User: What is the target, and where does the binder sit?

Advisor: It is a PTS EIIB type-3 domain-containing protein from Kandleria vitulina, possibly just one domain of it. The site centres on a helix near the N-terminus, with adjoining loops, a strand and part of a later helix.

User: Here is the target sequence: MKANIDIFKKWMHYQIISNALWQYEEYDNKIVITYHDCKAEIHVYGDIIEESIKKNEENIFYLFYSFNDYAHGKKMFNVFIEYLSHQKQKKTHKILLSCSGGMTTSFFKTRMMEYLSLRHLHYEIDAAAVEDIDYIADQYDLILIAPQVRYSLSHIKQIAPQCHVEPIDPTVFASYNCTKLYEQIAAFYKMK

And the starting minibinder, 64 residues long: MSPARQRKLARVLREFLAMFARDRDDPELVAYYSEVAGDFAELLRKHGLHDRADEFERRFRELQ

In silico complex, binder last:
């Protein structure tokens, strides 16, 4: 009966509001929940309930059922909520390559992007001049500096205290050795 | 729980009670409302909102 589904809608809404970790939006016939990198939706069509979760454009959960009774509705809602609650935030590893002018690190960035793409390795590599670091540093986990500006290492650590800062080996930098640079990057995240 | 969330929660509880006041002459629906009301009170207490749970339960009883 419509009255029963309307009572159940209040129950579901109450459960969602009480969870402080979720952002939610209400619409006439749906509720949208945002949690980490997931967008979850509950749609109600008369006595039919549709539950779905998308993560990075991909459907990872789908359930479509008739509302039979309160016990059945609670069970189906709890399956959805448990699945959503166990989703983990995918952390993007962000690395900055930096030198005095930015041009040689921009080239190394391009070579690294090609290297990483061919190997299906999911890192974000950017390049910038040392003088720009204080404006952008909070975006990055790791800053790798060219050998030519190694003398500024202490200064860069002072202006980016939340970042780990390392010099690039001169032979690695001179030859654009993507394998060795990747090994340096991977070692940081392994120890982290 | 944030003050904004507590206000939205209070709105949901008031709307639920208004629905119950309209439907309380139907014994089948009263049983259903009673089960849902129990879940609401239990969840309020899990969040430490014991006074609000007691108040809600009192108002629900008064409508019966």
């Amino acid at each position: 009966m419509k009255a029963n589904i309307d009572i159940f809608k209040k129950w579901m809404h109450y459960q969602i509001i009480s969870n402080a970790l979720w952002q939610y939006e209400e619409y006439d016939n749906k509720i949208v929940i945002t949690y980490h990198d997931c967008k979850a939706e509950i749609h109600v069509y008369g006595d039919i309930i549709e539950e779905s979760i998308k993560k990075n454009e991909e459907n990872i959960f789908y359930l479509f059922y008739s509302f039979n009774d309160y016990a059945h509705g609670k069970k189906m809602f709890n399956v959805f909520i448990e699945y959503l609650s166990h989703q983990k935030q995918k952390k993007t590893h962000k690395i900055l390559l930096s030198c005095s002018g930015g041009m040689t690190t921009s080239f190394f960035k391009t070579r690294m992007m090609e290297y990483l793409s061919l190997r299906h390795l999911h890192y974000e590599i950017d390049a910038a001049a040392v003088e720009d670091i204080d404006y952008i540093a909070d975006q990055y986990d790791l800053i790798l500096i060219a050998p030519q500006v190694r003398y500024s290492l202490s200064h860069i650590k002072q202006i980016a205290p939340q970042c780990h800062v390392e010099p690039i080996d001169p032979t690695v930098f001179a030859s654009y050795n993507c394998t060795k640079l990747y090994e340096q990057i991977a070692a940081f995240y392994k120890m982290k | 729980m944030s003050p904004a969330r507590q206000r939205k929660l209070a709105r949901v509880l008031r709307e639920f009670l208004a629905m119950f006041a309209r439907d309380r002459d139907d014994p089948e629906l009263v049983a259903y409302y009673s089960e849902v009301a129990g879940d609401f009170a239990e969840l309020l207490r899990k969040h430490g909102l014991h006074d609000r749970a007691d108040e809600f339960e009192r108002r629900f009883r008064e409508l019966q």

How are its variants judged?

Advisor: The structures come from computer models, and the effects on binding are predicted from those models, not measured. Each round makes substitutions in the baseline, the best design so far, and is compared with it.

User: What do E35W and H47K do in the first round?

Advisor: Binder Glu35 rests against target Tyr70, and binder His47 hydrogen-bonds to the backbone of target Ser18. The modelled interface deteriorates, so the starting design stays. The tryptophan still meets Tyr70, but the lysine only grazes Ser18, and binder Asp39 loses its hydrogen bond to Tyr70. The bulky ring may disturb that neighbourhood, though neither substitution is isolated.

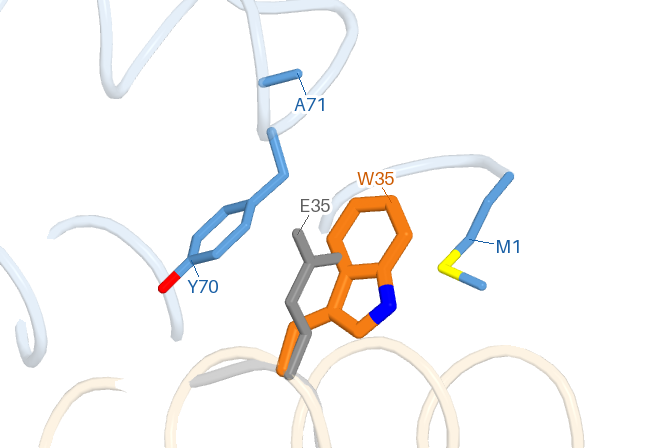
E35W near target Met1, Tyr70 and Ala71, with the old binder laid onto the new pose; old side chains are gray, new ones orange and target residues blue. The close-ups each come from a single predicted structure, whose polar contacts are dashed; the text follows the consensus of the predictions, so the two can differ.

User: What about R11D, E15Q and L43R?

Advisor: Binder Arg11 and Glu15 form salt bridges with target Glu26 and Lys10 respectively, while binder Leu43 lies against target Tyr14, Gln15 and Ser18. Together the substitutions make the modelled interface deteriorate. The aspartate has no stable partner, the glutamine hydrogen-bonds to Lys10, and the new arginine touches Tyr14 and hydrogen-bonds to Ser18. Losing the original charge pairs probably costs more than these contacts return, even with binder Lys8 now pairing with Glu26.

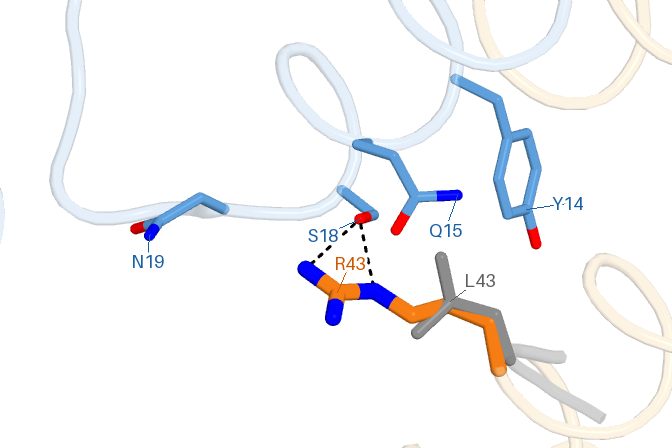
L43R beside target Tyr14, Gln15, Ser18 and Asn19.

User: And E15K alone?

Advisor: This reverses the charge of the first-helix glutamate paired with target Lys10. The modelled interface deteriorates. The new lysine sits close to Lys10, so repulsion is a likely cause, and the bridge from binder Arg11 to target Glu26 also disappears.

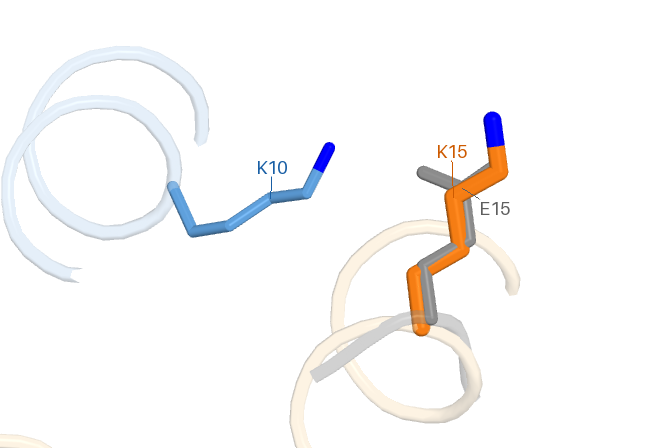
E15K beside target Lys10.

User: How do L9Y, F40I and L43S fare?

Advisor: Binder Leu9, Phe40 and Leu43 surround target Tyr14, with Phe40 also touching target Lys10 and Trp11. The modelled interface deteriorates sharply, and no reliable pose emerges. Reshaping this hydrophobic cluster plausibly spoils its fit, but the blame cannot be divided.

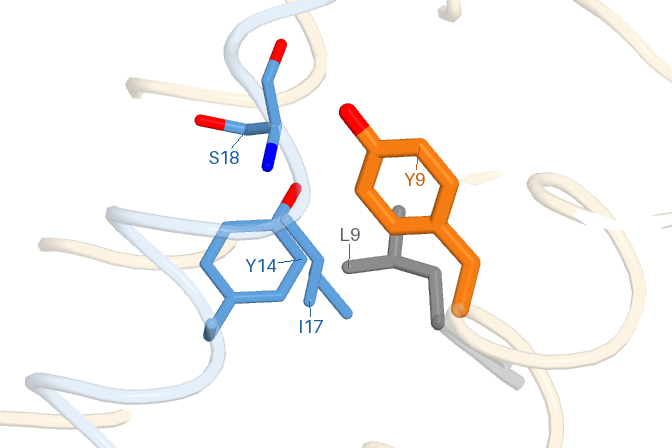
L9Y with target Tyr14, Ile17 and Ser18.

User: What happens with R5W and H47Q?

Advisor: Binder Arg5 hydrogen-bonds to the backbone of target Ile17, Asn19 and Trp22, as binder His47 does to target Ser18. Here the modelled interface deteriorates. Glutamine preserves the Ser18 bond, but tryptophan keeps only the bond to Ile17. Arginine's branched tip can donate to several backbone carbonyls at once, which an indole ring probably cannot replace.

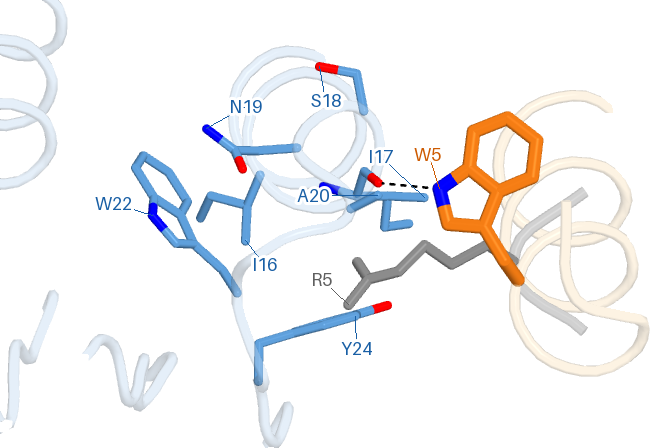
R5W with target Ile17, Asn19, Trp22 and their neighbours.

User: And R5L, E15W and L29Q?

Advisor: These replace the backbone-bonding arginine, the glutamate paired with target Lys10, and a second-helix leucine touching target Ala3. The modelled interface deteriorates severely. The binder cannot be placed with confidence, so I can only infer that losing both polar attachments on its first helix contributes.

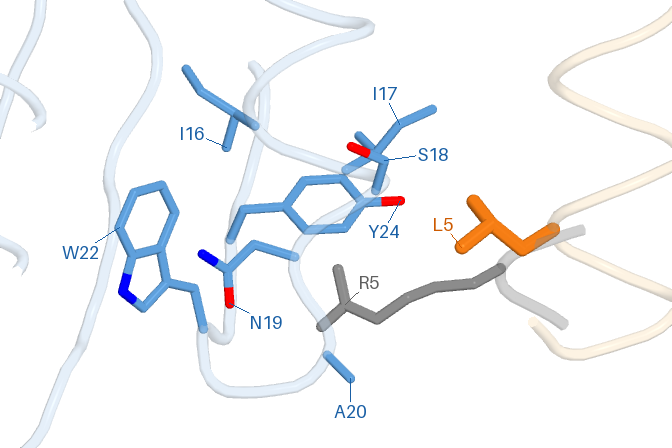
R5L with target Ile17, Asn19, Trp22 and their neighbours.

User: What does H47N do by itself?

Advisor: It replaces the histidine bonded to the backbone of target Ser18. The modelled interface is essentially unchanged, and the starting design remains the baseline. Asparagine hardly reaches Ser18, which suggests that this hydrogen bond is dispensable.

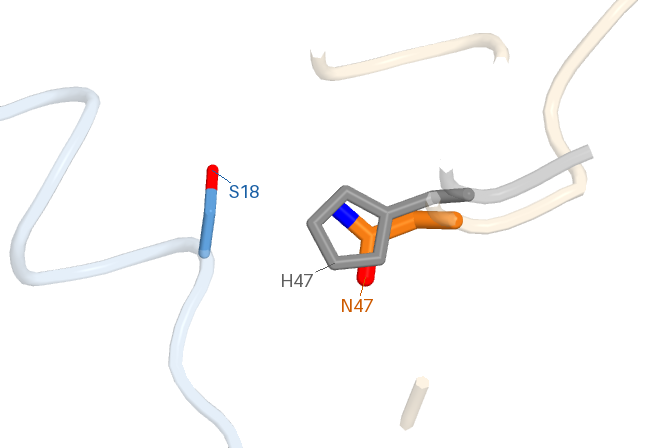
H47N beside target Ser18.

User: What about Y32Q with H47L?

Advisor: Binder Tyr32, on the second helix, leans on target Asn4 and Tyr70, while binder His47 has its bond to target Ser18. The modelled interface improves greatly, and both substitutions enter the baseline. Binder Gln32 hydrogen-bonds to the backbone of target Lys2 and Asn4 and touches target Ala3 and Tyr70, while the leucine just brushes Ser18. Binder Glu35 also gains a salt bridge with target Lys74. A slimmer, flexible side chain may fit the target's N-terminal loop better, although the leucine's share is not separated.

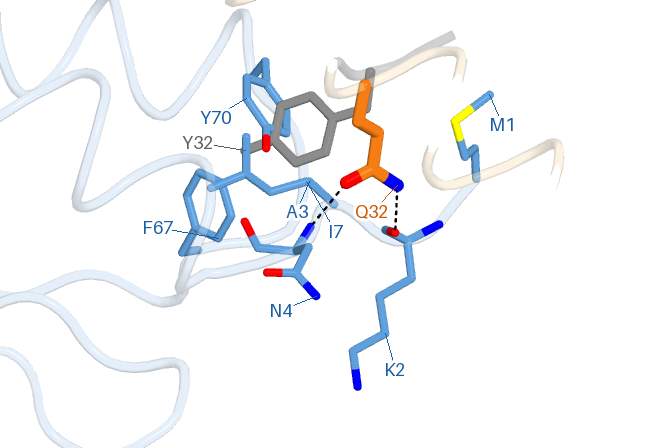
Y32Q among target Lys2, Ala3, Asn4, Tyr70 and nearby residues.

User: And A31G?

Advisor: Binder Ala31, on the second helix, has no lasting contact with the target. The modelled interface holds level, so alanine stays. Glycine makes no lasting contact either, and its usual cost to a helix is not evident.

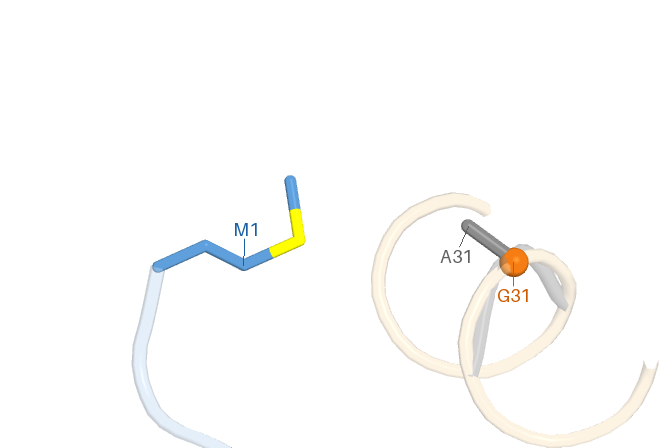
A31G near target Met1.

User: How does K8P fare?

Advisor: Binder Lys8, in the first helix, lies against target Ile17 and Tyr24. With this substitution the modelled interface improves, and it is carried forward. Proline keeps the Ile17 contact, and binder Leu9 now reaches target Ser18. Proline often strains helices, and the contacts do not clearly explain the gain; shedding a long, charged side chain may help.

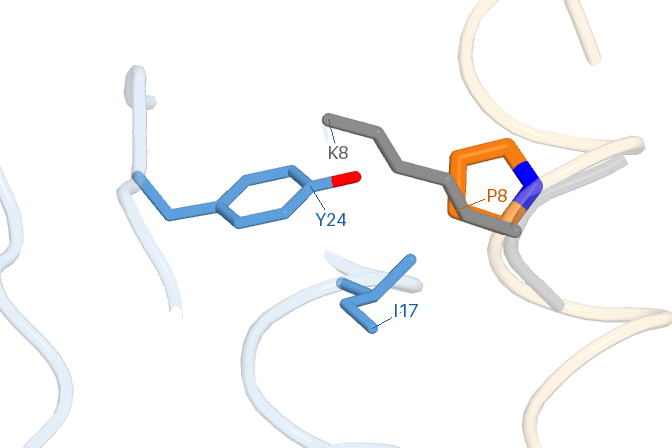
K8P with target Ile17 and Tyr24.

User: What comes of R11N, E15P and L44A?

Advisor: Binder Arg11 and Glu15 bridge to target Glu26 and Lys10, and binder Leu44 touches target Tyr14. The modelled interface deteriorates steeply. Both bridges vanish, and the new side chains make faint contact at most. Lost charge pairing and a mid-helix proline could both contribute.

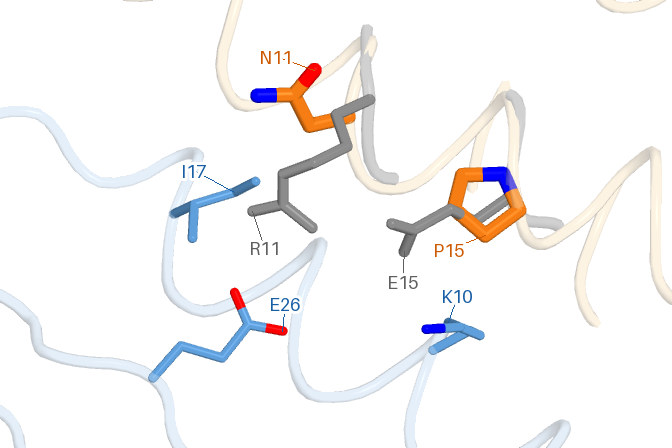
E15P and R11N with target Lys10, Ile17 and Glu26.

User: And Q32M, L44S and L47K?

Advisor: Binder Gln32 bonds to the target's N-terminal backbone, binder Leu44 meets target Tyr14, and binder Leu47 skims target Ser18. The modelled interface improves, and all three join the baseline. Methionine gives up the hydrogen bonds but nestles among target Met1, Ala3, Asn4, Ile7, Phe8 and Tyr70. The serine hydrogen-bonds to Tyr14, the lysine rests on Ser18, and binder Asp26 gains a salt bridge with target Lys2. Filling a largely nonpolar pocket is a plausible explanation, but the credit belongs to the set.

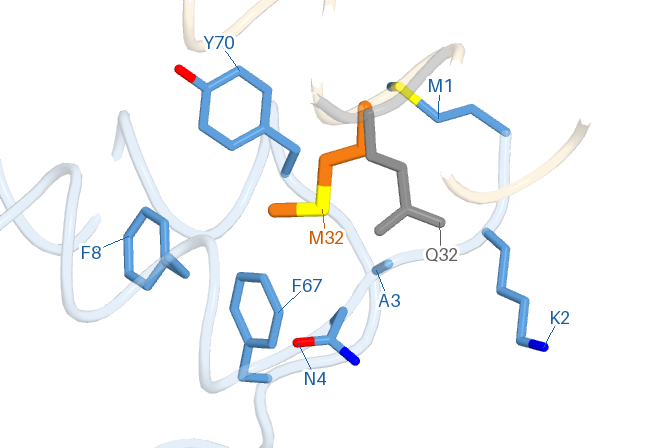
Q32M among target Met1, Ala3, Asn4, Phe8, Tyr70 and nearby residues.

User: What do L13A, D39G and L43F do?

Advisor: Binder Leu13 and Leu43 flank target Tyr14. Binder Asp39 hydrogen-bonds to target Trp11 and Tyr70 and pairs with target Lys74. The modelled interface deteriorates greatly, and the pose shifts. Alanine still contacts Tyr14, but glycine offers none of the aspartate's bonds, and phenylalanine finds no steady partner. Removing that polar network while adding bulk nearby may unseat the second helix.

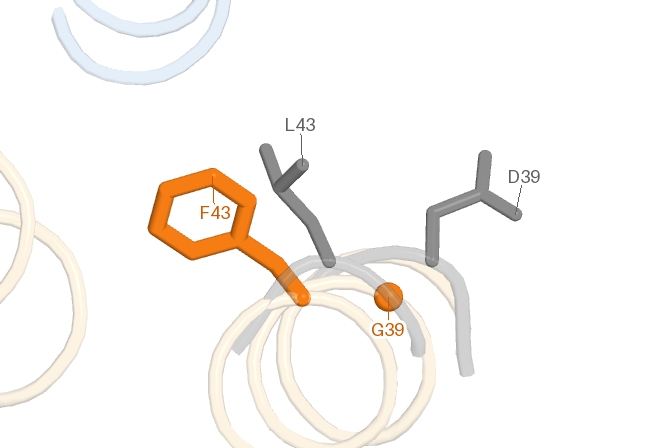
D39G and L43F, with the old binder laid onto the new pose and no target residue close enough to draw.

User: How about L13F and K47M?

Advisor: Binder Leu13 touches target Tyr14, and binder Lys47 touches target Ser18. This pair makes the modelled interface deteriorate. Methionine retains the Ser18 contact, whereas the new phenylalanine loses Tyr14, which binder Phe56 now meets. The larger ring may fit poorly, though its effect is not isolated.

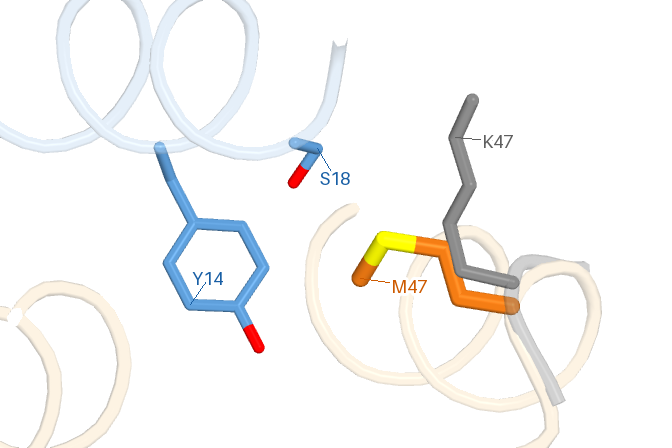
K47M with target Tyr14 and Ser18.

User: What happens with E15L, F16I and M32W?

Advisor: Binder Glu15 pairs with target Lys10, binder Phe16 grazes target Ile7, and binder Met32 fills the pocket by the target's N-terminus. The modelled interface deteriorates heavily, leaving no trustworthy pose. The leucine cannot form a salt bridge and tryptophan may overfill the pocket, but both are only possible causes.

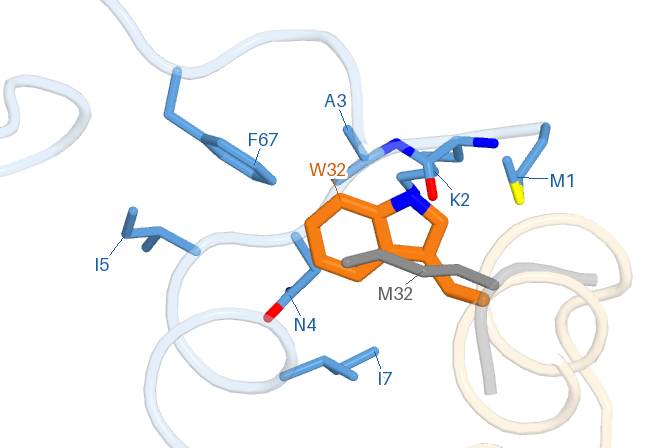
M32W laid onto the earlier design's pose, near target Met1 to Ile5, Ile7 and Phe67.

User: And R5L, E28A and F40R?

Advisor: Binder Arg5 bonds to the backbone around target Asn19, and binder Glu28 shares a backbone hydrogen bond with target Lys2. Binder Phe40 sits against target Lys10, Trp11 and Tyr14. The modelled interface deteriorates drastically, with no dependable placement. Losing the arginine's bonds and putting a charge in the aromatic centre are both likely to hurt.

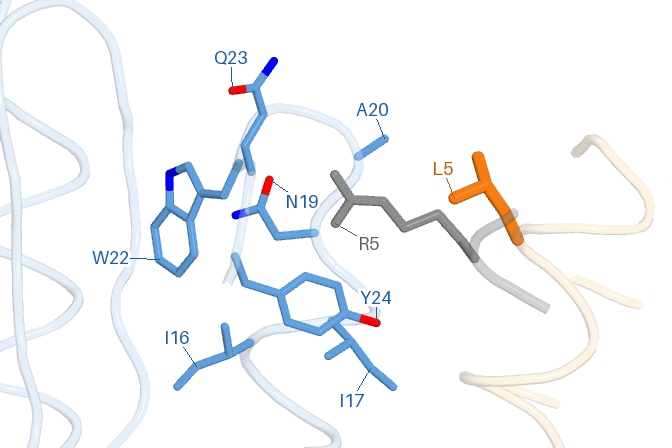
R5L with target Ile17, Asn19, Trp22, Tyr24 and their neighbours.

User: What does P8A do?

Advisor: Binder Pro8 rests on target Ile17. The modelled interface stays about the same, so proline is retained. Alanine makes the same contact, suggesting that the earlier gain comes from replacing lysine with something compact and uncharged, with no special need for proline's ring.

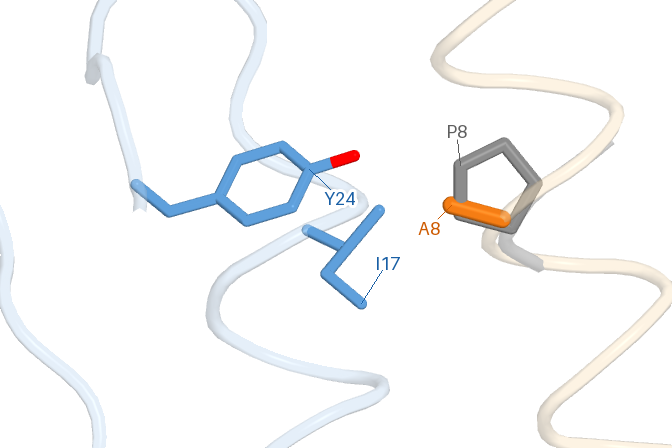
P8A with target Ile17 and Tyr24.

User: Which design ranks highest, and what does this target want?

Advisor: The best design carries K8P, Y32M, L44S and H47K, and its confidently modelled interface improves greatly on the start. Its sequence is: MSPARQRPLARVLREFLAMFARDRDDPELVAMYSEVAGDFAELSRKKGLHDRADEFERRFRELQ

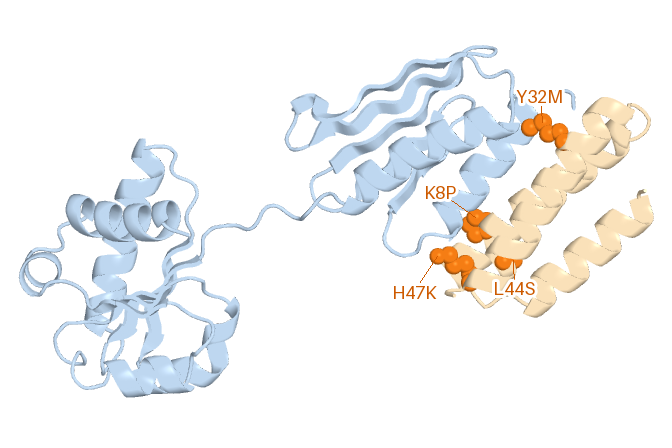
The final complex, with the target pale blue, the binder pale orange and side chains that differ from the start as orange spheres.

The predictions favor a hydrophobic centre, with binder Leu9, Leu13, Phe40 and Leu43 around target Tyr14. Around it, they favor binder Arg5 for the target's backbone, binder Arg11 and Glu15 opposite target Glu26 and Lys10, and binder Asp39 beside target Trp11, Tyr70 and Lys74. Most of this evidence comes from grouped substitutions; of these residues, only Glu15 is changed alone.

The best-ranked variants also have a compact, uncharged residue at binder position 8 and a flexible one at 32, especially methionine, which arrives together with a hydrogen-bonding serine at 44. Binder positions 31 and 47 appear more tolerant. The predictions disfavor a positive charge facing target Lys10, and combinations that strip the polar attachments, reshape or charge the hydrophobic centre, or put tryptophan at binder position 32.